Nanobody mutations against the ATP synthase epsilon chain

The target is the ATP synthase epsilon chain from Bacilli: MKLKIVSPMGQFFEGEVEGFVINTKEGQQTVLEEHIDCLSFFDYSEISILDAVASDPIFVALGYLHLVQNEANIMAQFASTDAEQAERIFERLNKRKQTESRRSDDKRIF

The starting nanobody, numbered sequentially, is: QVQLQESGGGLVQAGGSLRLSCAASGNTRTILGTGWYRQAPGKEREFVAAITRSGKTNYADSVKGRFTISRDNAKNTVYLQMNSLKPEDTAVYYCASNGKQYWGQGTQVTVSS

Predicted complex (target, then binder):
């Protein structure tokens, strides 16, 4: 199946994979060929490619999985192979998201 | 994109050694790991060895103890040291990154009996 991972920095990954594991707000999903179409959101996730004897995981923050007809598109605000960096960046982005959500409810200035 | 170039193949007598190199260029920061696969005539391509970005190594049972995979991050190059070579190791050896996402052109290894 085809997997693509994109962030504002550009395309992070594109390739044919046998499958992958991702954690979304719906729980941990194992995506293989012939998986049903879905749209699933995540705050922070570790993506494991199922032929992982040859690859490290990918860490993604604040995005979604869009799976249509054996093509998986993952859109995220941040993607990295460095777990510590990804967690630190997620904390920053998540704090900004919470502040902007409160701004839409309140009359605050920045 | 990532481009991979193998080198170091050739003809060697049984019991001999070769070292293969896989040089990566392009957007190498997206490489999650690099591995070696081989294909003998009339056979399917099979896994040989891999090293991930974090340094985890994996070997096929048929090569454990004889082959060693290593990486030089400064050169963006992955090496396969092949010792105690057997005629059954004769194949085209391919390097690949991120499982099977990017492939090199292949290098021929021939082990004479």
């Amino acid at each position: 199946m085809k997997l693509k991972i994109v962030s504002p920095m550009g395309q992070f990954f594109e390739g044919e994979v046998e499958g992958f594991v991702i954690n979304t707000k719906e729980g941990q999903q194992t995506v293989l060929e012939e998986h049903i179409d879905c749209l699933s959101f995540f705050d922070y996730s570790e993506i494991s490619i199922l032929d992982a004897v040859a690859s490290d995981p990918i860490f993604v923050a604040l995005g979604y999985l869009h799976l249509v007809q054996n093509e998986a598109n993952i859109m995220a605000q941040f993607a990295s192979t460095d777990a510590e960096q990804a967690e630190r960046i997620f904390e920053r982005l998540n704090k900004r998201k919470q502040t902007e959500s409160r701004r839409s409810d309140d009359k605050r200035i920045f | 994109q990532v481009q991979l170039q193998e080198s170091g193949g050739g003809l060697v007598q049984a019991g001999g050694s070769l070292r293969l190199s896989c040089a990566a260029s392009g957007n190498t920061r997206t490489i999650l790991g690099t591995g070696w696969y081989r294909q003998a005539p009339g056979k399917e391509r099979e896994f040989v060895a891999a090293i991930t970005r974090s340094g985890k190594t994996n070997y096929a049972d048929s090569v454990k103890g004889r082959f060693t995979i290593s990486r030089d991050n400064a050169k963006n190059t992955v090496y396969l040291q092949m010792n105690s070579l057997k005629p059954e190791d004769t194949a085209v050896y391919y390097c690949a990154s991120n499982g099977k996402q990017y492939w090199g052109q292949g290098t021929q290894v021939t082990v004479s009996s």

All structures and outcomes here are computed predictions, and none is an experimental measurement.

The first mutant changes leucine 32 to threonine in CDR1. Leu32 rests against the target's Phe13, Ser55, Ile58 and Thr81 and shares a backbone hydrogen bond with its Asp56. Predicted affinity decreases, so the starting sequence remains the working design. The mutant cannot be placed reliably, perhaps because threonine is too short and polar for this largely hydrophobic patch.

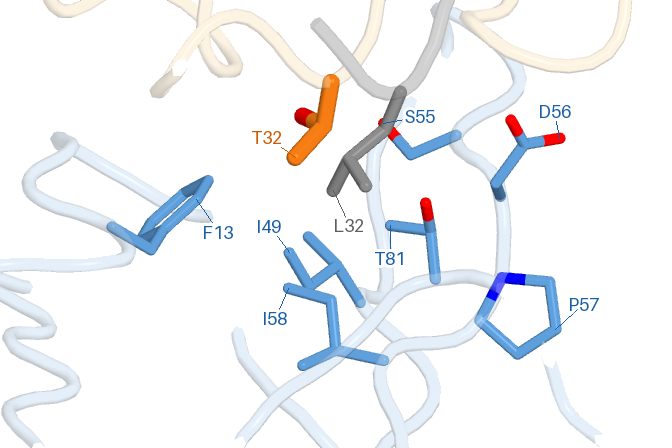
Leucine 32 to threonine near the target's Phe13, Ser55 and Ile58, with the old side chain gray, the new one orange and target residues blue. These views use one predicted model apiece and draw its polar contacts as dashes; the text goes by what most predictions agree on, which may be fewer bonds.

Asparagine 58 to aspartate alters a CDR2 residue that touches the target's Val53 and hydrogen-bonds to its backbone. This mutant is predicted to bind more weakly and is dropped. Its placement is uncertain, but aspartate lacks asparagine's hydrogen-bond donor and brings negative charge toward an already acidic loop.

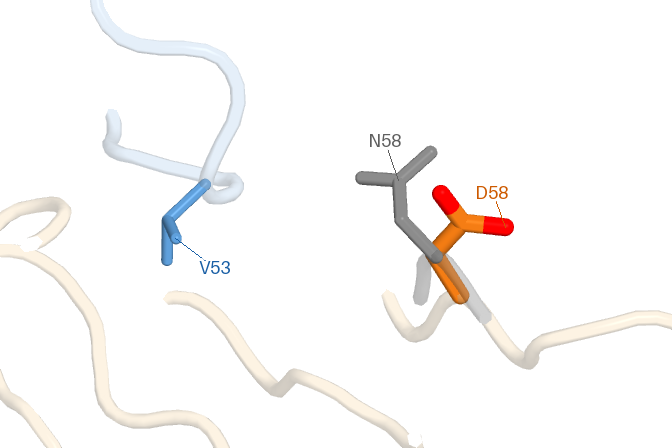
Asparagine 58 to aspartate beside the target's Val53.

In CDR3, asparagine 98 to serine replaces a residue that only grazes the target's Phe13 and Ser55. Predicted affinity increases, and the mutant becomes the working design. The nanobody shifts: its Ser98, Tyr37 and Ala50 meet the target's Val53, and its Phe47 meets the target's Ala52. Its Leu32 loses the backbone bond, among other lost contacts. The gain may come from this reseating more than from serine itself.

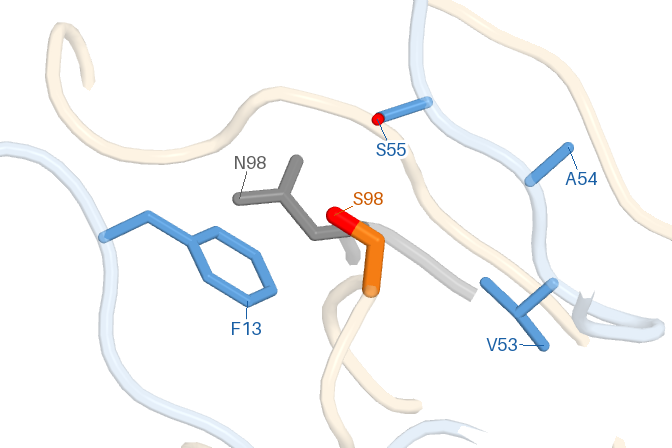
Asparagine 98 to serine among the target's Phe13, Val53, Ala54 and Ser55.

Alanine 96 to valine enlarges a CDR3 residue in faint contact with the target's Val53. Predicted affinity increases greatly, and the mutation is kept. Val96 still only brushes that residue, while the binder's Lys100 gains a salt bridge to the target's Asp51 and its Thr52 loses packing against the target's Asp56. Local contacts do not explain so large a gain; valine may steady the base of CDR3.

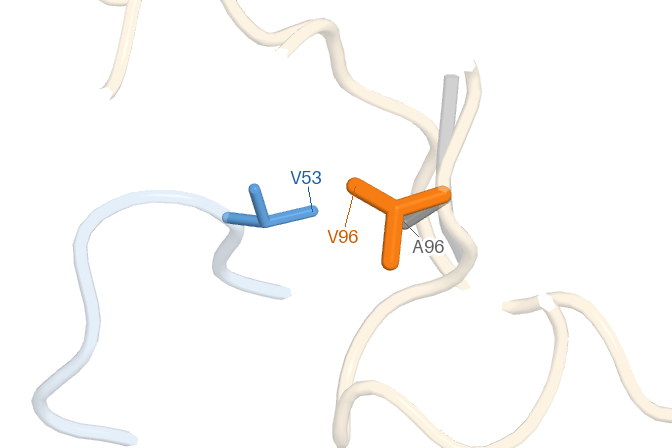
Alanine 96 to valine next to the target's Val53.

The next mutant combines leucine 32 to valine with glycine 99 to methionine. Leu32 now contacts the target's Phe12, Phe13, Ser55 and Ile58, and Gly99 in CDR3 makes a backbone hydrogen bond with the target's Glu16. The pair is predicted to bind much more weakly and is discarded. No dependable complex emerges, and either the shortened side chain or the lost glycine could be responsible.

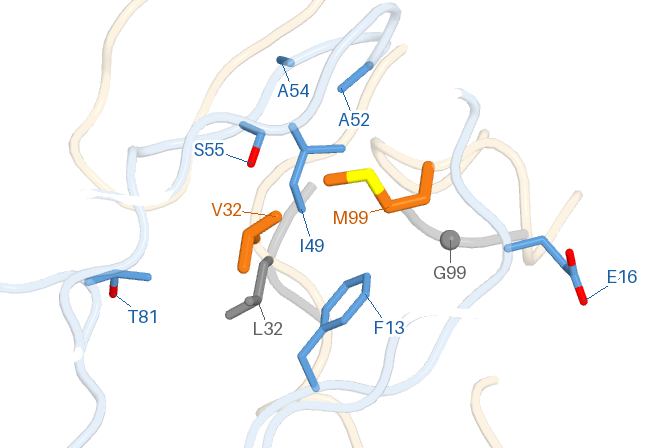
Leucine 32 to valine and glycine 99 to methionine, with the target's Phe13, Glu16 and Ser55.

Glycine 35 to aspartate adds a side chain at the end of CDR1, where the binder just reaches the target's Val53. A large decrease in predicted affinity follows, leaving the working design unchanged. The binding mode is unresolved, though a charge would probably be costly to bury beside valine.

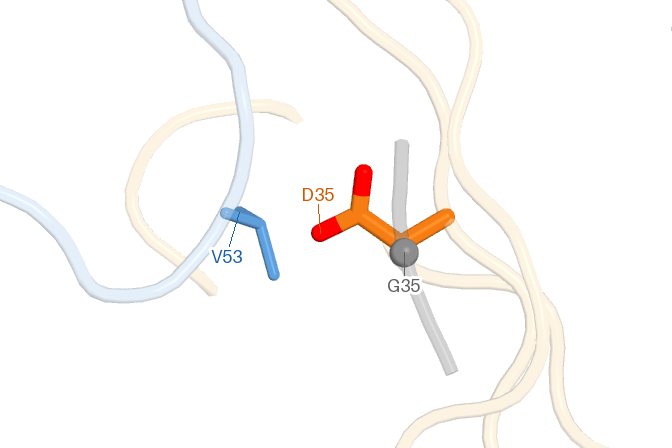
Glycine 35 to aspartate near the target's Val53.

Nearby, glycine 33 to isoleucine changes a residue lightly touching the target's Val53 and Ala54. The mutant is predicted to bind far more weakly and is set aside. It finds no clear position on the target, possibly because a branched side chain obstructs the close approach that glycine allows.

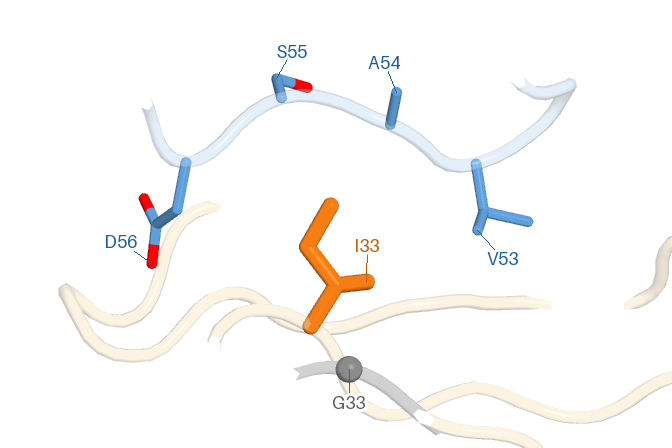
Glycine 33 to isoleucine along the target's Val53 to Asp56.

Glycine 99 to tyrosine puts a ring on the residue whose backbone bonds to the target's Glu16. Predicted affinity decreases sharply, and glycine stays. The complex cannot be modelled with confidence. CDR3 may need glycine's small size or backbone freedom to lie against this strand.

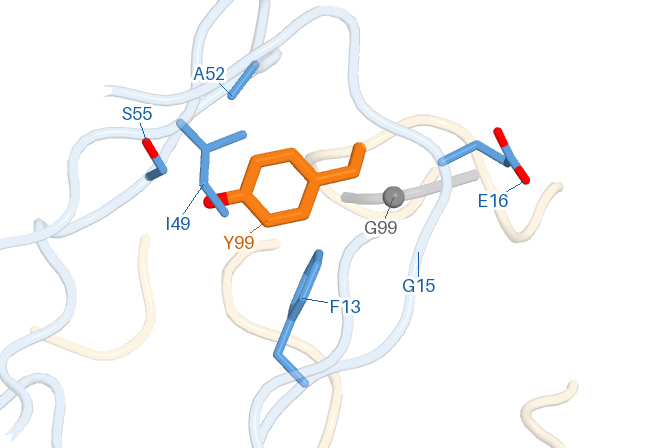
Glycine 99 to tyrosine with the target's Phe13, Gly15 and Glu16.

Glycine 35 to threonine comes together with glycine 99 to lysine, at the residues that respectively skim the target's Val53 and bond to its Glu16. This mutant is predicted to bind much more weakly and is not kept. Its orientation is uncertain and the mutations cannot be separated, although both positions have already lost ground with other side chains.

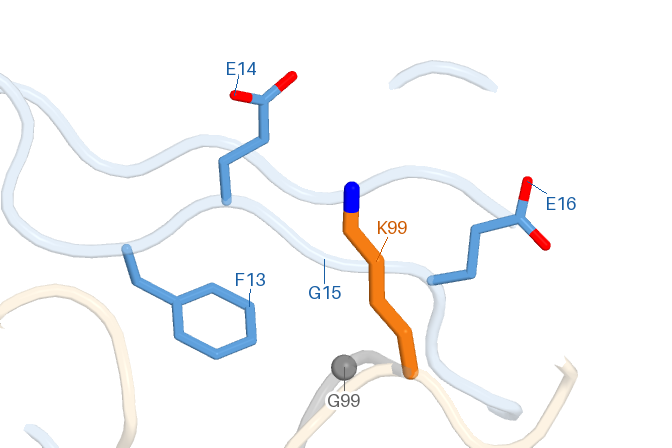
Glycine 99 to lysine beside the target's Phe13 to Glu16.

Lysine 100 to glycine removes the CDR3 side chain that forms a salt bridge with the target's Asp51. Predicted affinity decreases, so lysine is retained. Gly100 makes only glancing contact with the target's Gly15, Glu16 and Asp51. Contacts rearrange elsewhere, including a new hydrogen bond from the binder's Gly99 backbone to the target's Asp51, but apparently do not make up for the missing charge pair.

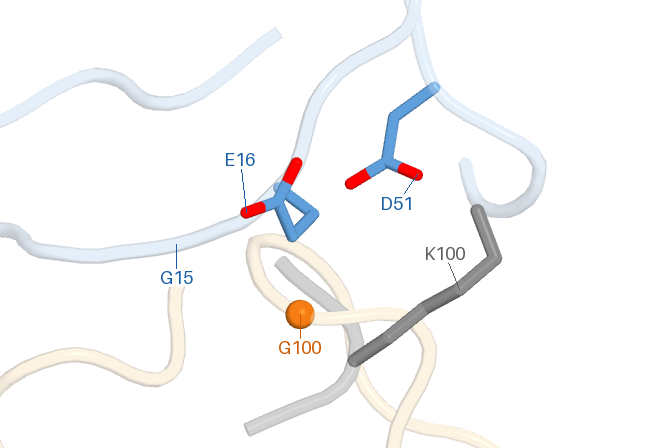
Lysine 100 to glycine near the target's Gly15, Glu16 and Asp51.

Threonine 52 to valine in CDR2 is paired with glutamine 101 to methionine in CDR3. Thr52 touches the target's Ser55 and hydrogen-bonds to its Asp56, while Gln101 hardly reaches the target's Glu14. The mutant is predicted to bind more tightly, and both mutations enter the working design. Val52 sits against the target's Ser55 and Asp56, and Met101 lies along its Glu14, Gly15 and Glu16. The binder's Arg53 backbone gains a bond to the target's Asp56, while its Gly99 loses the one to the target's Glu16. Broader packing plausibly helps, but neither mutation can be credited alone.

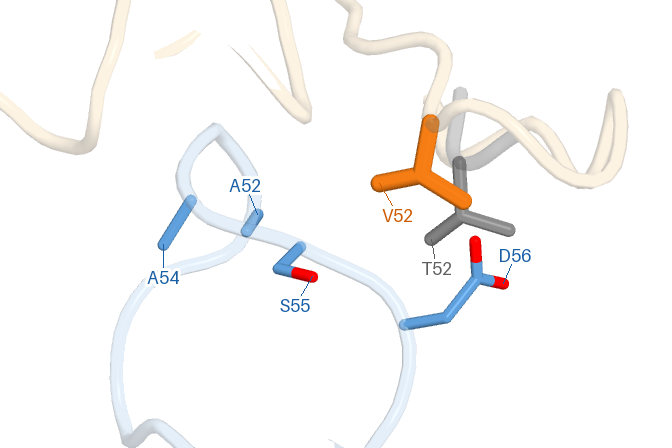
Threonine 52 to valine with the target's Ala54, Ser55 and Asp56.

Leucine 32 to glutamine makes a polar residue of one that nestles against the target's Phe12, Phe13 and Ser55. Predicted affinity decreases steeply, and leucine stays. No reliable arrangement is found. Glutamine has enough length, which suggests that the phenylalanines also need a nonpolar partner.

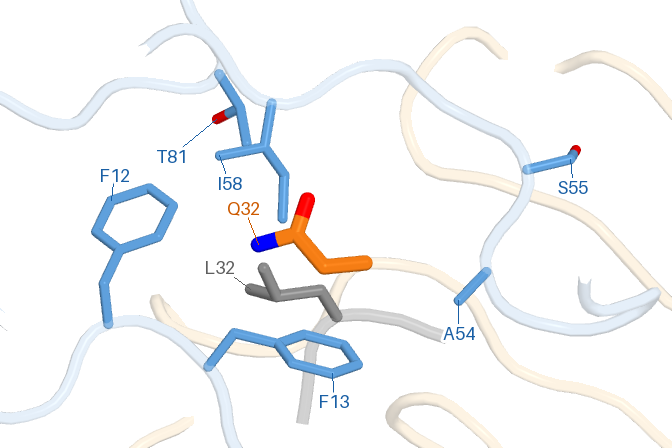
Leucine 32 to glutamine near the target's Phe12, Phe13 and Ser55.

Serine 98 to asparagine restores the starting residue at a position now sharing a backbone hydrogen bond with the target's Glu16. Predicted affinity increases, and this becomes the working design. Asn98 keeps that bond, leans on the target's Phe13 and hydrogen-bonds to the backbone of its Glu14, though a few contacts elsewhere lapse. Since the opposite swap helped earlier, the intervening mutations have probably positioned CDR3 so that asparagine can engage the strand.

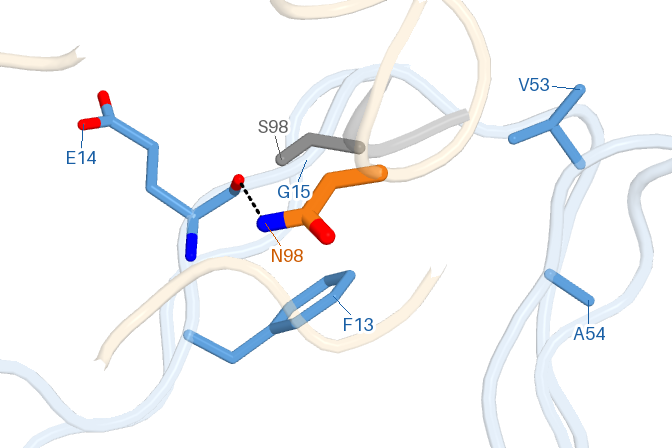
Serine 98 to asparagine with the target's Phe13, Glu14 and Gly15.

Another mutant joins leucine 32 to aspartate with lysine 56 to arginine. Leu32 covers the target's Phe12, Phe13 and Ile58, whereas Lys56 in CDR2 has no lasting contact. The pair is predicted to bind far more weakly and is dropped. Asp32 touches only the target's Phe13, and the binder's Arg56 just grazes the target's Ser55 and Asp56. Lost hydrophobic contact is the likelier cause, though it is not isolated here.

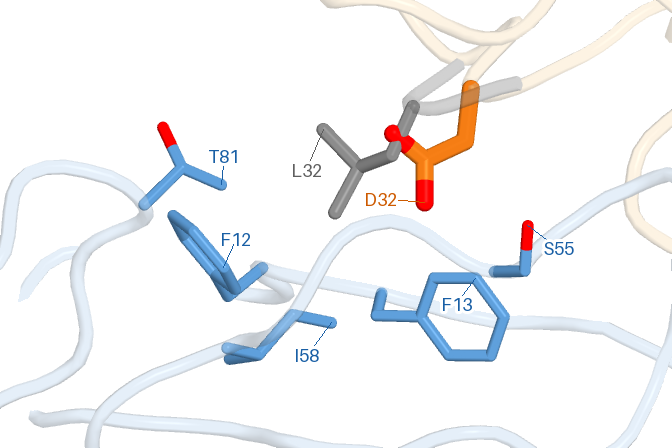
Leucine 32 to aspartate among the target's Phe12, Phe13 and Ile58.

Glycine 35 to isoleucine accompanies methionine 101 to serine. Gly35 is in slight contact with the target's Val53, and Met101 spans the target's Glu14 to Glu16. Predicted affinity decreases greatly, and neither mutation is kept. The mutant has no well-defined placement; crowding at one position, lost packing at the other, or both could account for this.

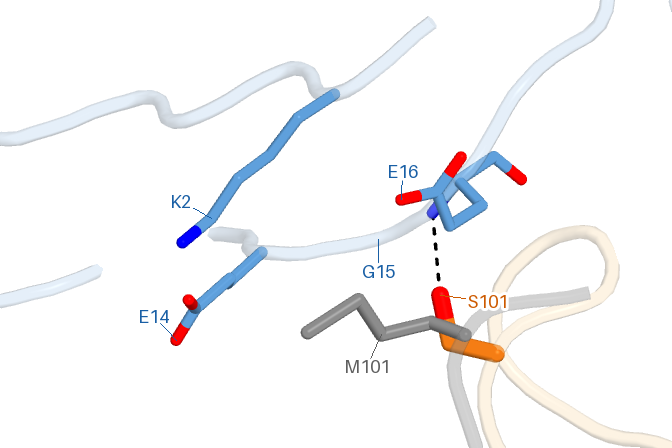
Methionine 101 to serine beside the target's Glu14, Gly15 and Glu16.

Glycine 99 to valine alters a residue whose backbone now bonds to that of the target's Val53. The mutant is predicted to bind much more weakly, so glycine remains. Val99 contacts the target's Glu16 and Val17 instead, while the binder's Asn98 loses its backbone bond to the target's Glu16 and its Lys100 loses the bridge to the target's Asp51. A side chain here seems to pull CDR3 out of alignment, consistent with the earlier replacements.

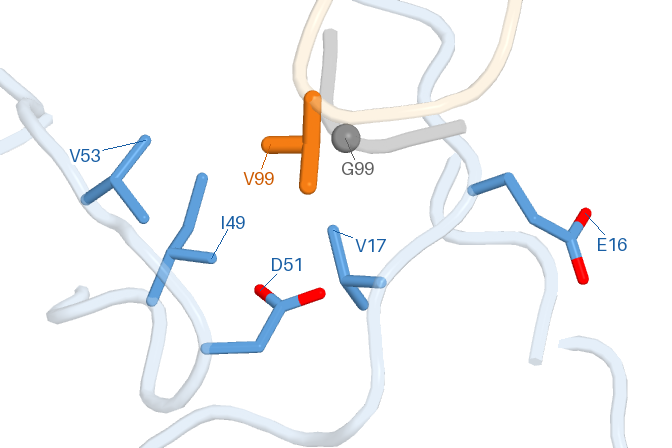
Glycine 99 to valine with the target's Glu16, Val17, Asp51 and Val53.

Lysine 100 to asparagine neutralizes a residue that now bridges to the target's Glu18 and Asp51, and also has packing and a backbone bond with its Glu16. The decrease in predicted affinity is large, and lysine stays. Asn100 preserves both Glu16 interactions but neither salt bridge, pointing to the positive charge as the important feature.

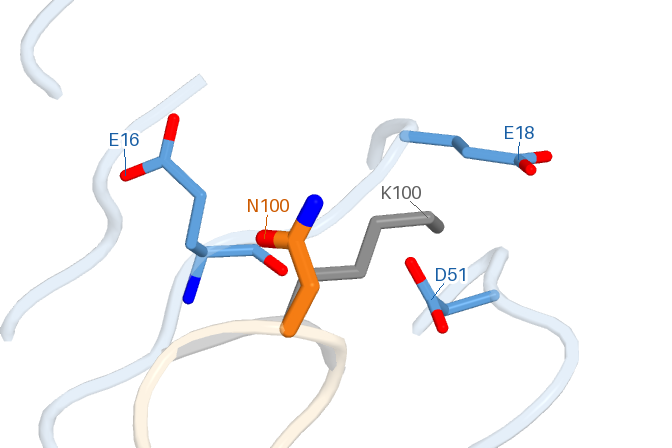
Lysine 100 to asparagine near the target's Glu16, Glu18 and Asp51.

Glycine 35 to tyrosine places an aromatic ring where the binder only skims the target's Val53. Predicted affinity decreases, and the working design stands. Tyr35 presses against that valine and hydrogen-bonds to the backbone of the target's Ala54. Despite other new contacts, the binder's Tyr37 and Ala50 lose the target's Val53, and its Phe47 loses the target's Ala52. A side chain can therefore fit, but apparently takes space that the target's loop otherwise occupies.

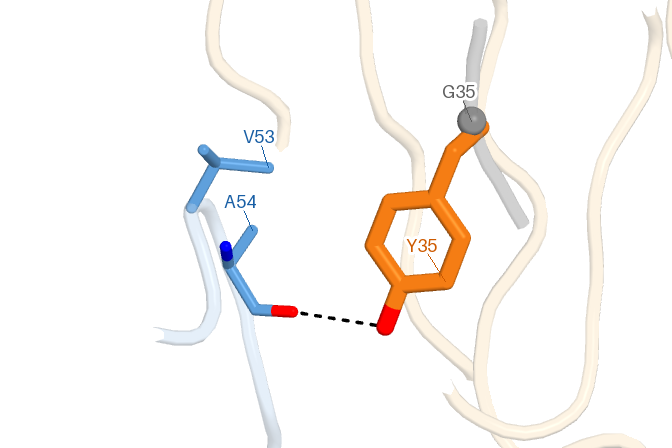
Glycine 35 to tyrosine with the target's Val53 and Ala54.

Glycine 33 to glutamate is combined with alanine 50 to proline. Gly33 brushes the target's Val53 and Ala54, and Ala50 in CDR2 rests on the same valine. This mutant is predicted to bind far more weakly and is discarded. No trustworthy complex results. Glutamate could crowd the target's loop and proline could distort the binder's strand, but their effects cannot be told apart.

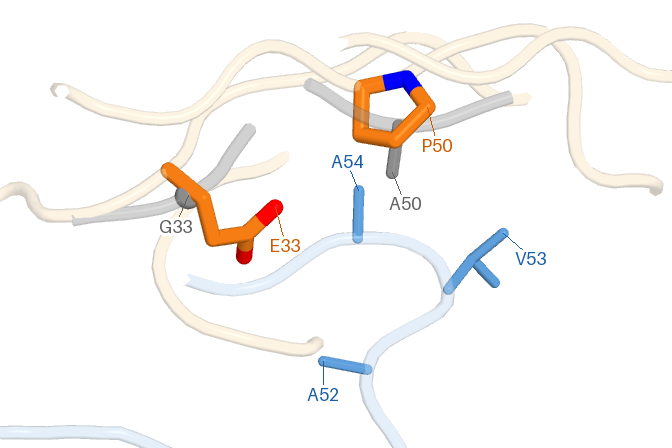
Alanine 50 to proline and glycine 33 to glutamate around the target's Ala52, Val53 and Ala54.

The best design overall carries threonine 52 to valine, alanine 96 to valine and glutamine 101 to methionine, with Asn98 restored. Its interface is modelled with confidence, and it is predicted to bind much more tightly than the starting nanobody.

Its sequence is: QVQLQESGGGLVQAGGSLRLSCAASGNTRTILGTGWYRQAPGKEREFVAAIVRSGKTNYADSVKGRFTISRDNAKNTVYLQMNSLKPEDTAVYYCVSNGKMYWGQGTQVTVSS

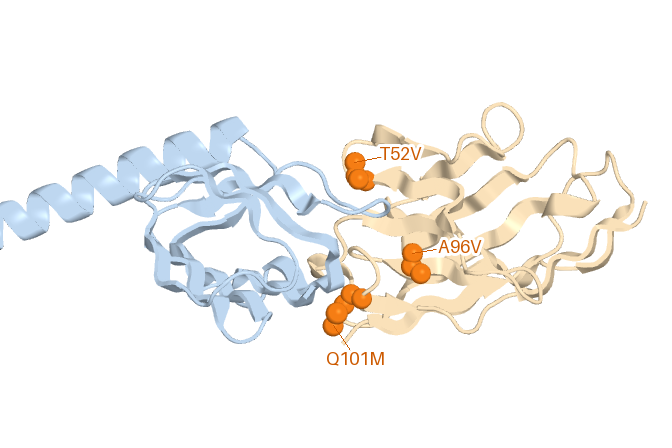
The whole final complex, with the target pale blue, the binder pale orange and side chains that differ from the start as orange spheres.

The predictions favor a binder that surrounds the target's Val53 with nonpolar surface, here from the nanobody's Tyr37, Phe47, Ala50 and Val96, with glycines at 33 and 35 leaving room. They favor leucine at binder position 32 against the target's Phe12, Phe13 and Ile58. In CDR2, the nanobody's Arg53 backbone and Ser54 hydrogen-bond to the target's Asp56, with its Val52 packed alongside.

In CDR3, the favored arrangement has Asn98 bonding to the target's strand at Glu14 and Glu16, Gly99 bonding to the backbone of the target's Val53, and a long, positive Lys100 reaching the target's Glu18 and Asp51. The binder's Met101 covers that strand, although its benefit appears only jointly with Val52, and the preference at position 98 depends on the surrounding sequence. The predictions disfavor shorter or polar residues at binder position 32, side chains at 33, 35 or 99, aspartate at 58, and loss of the charge at 100.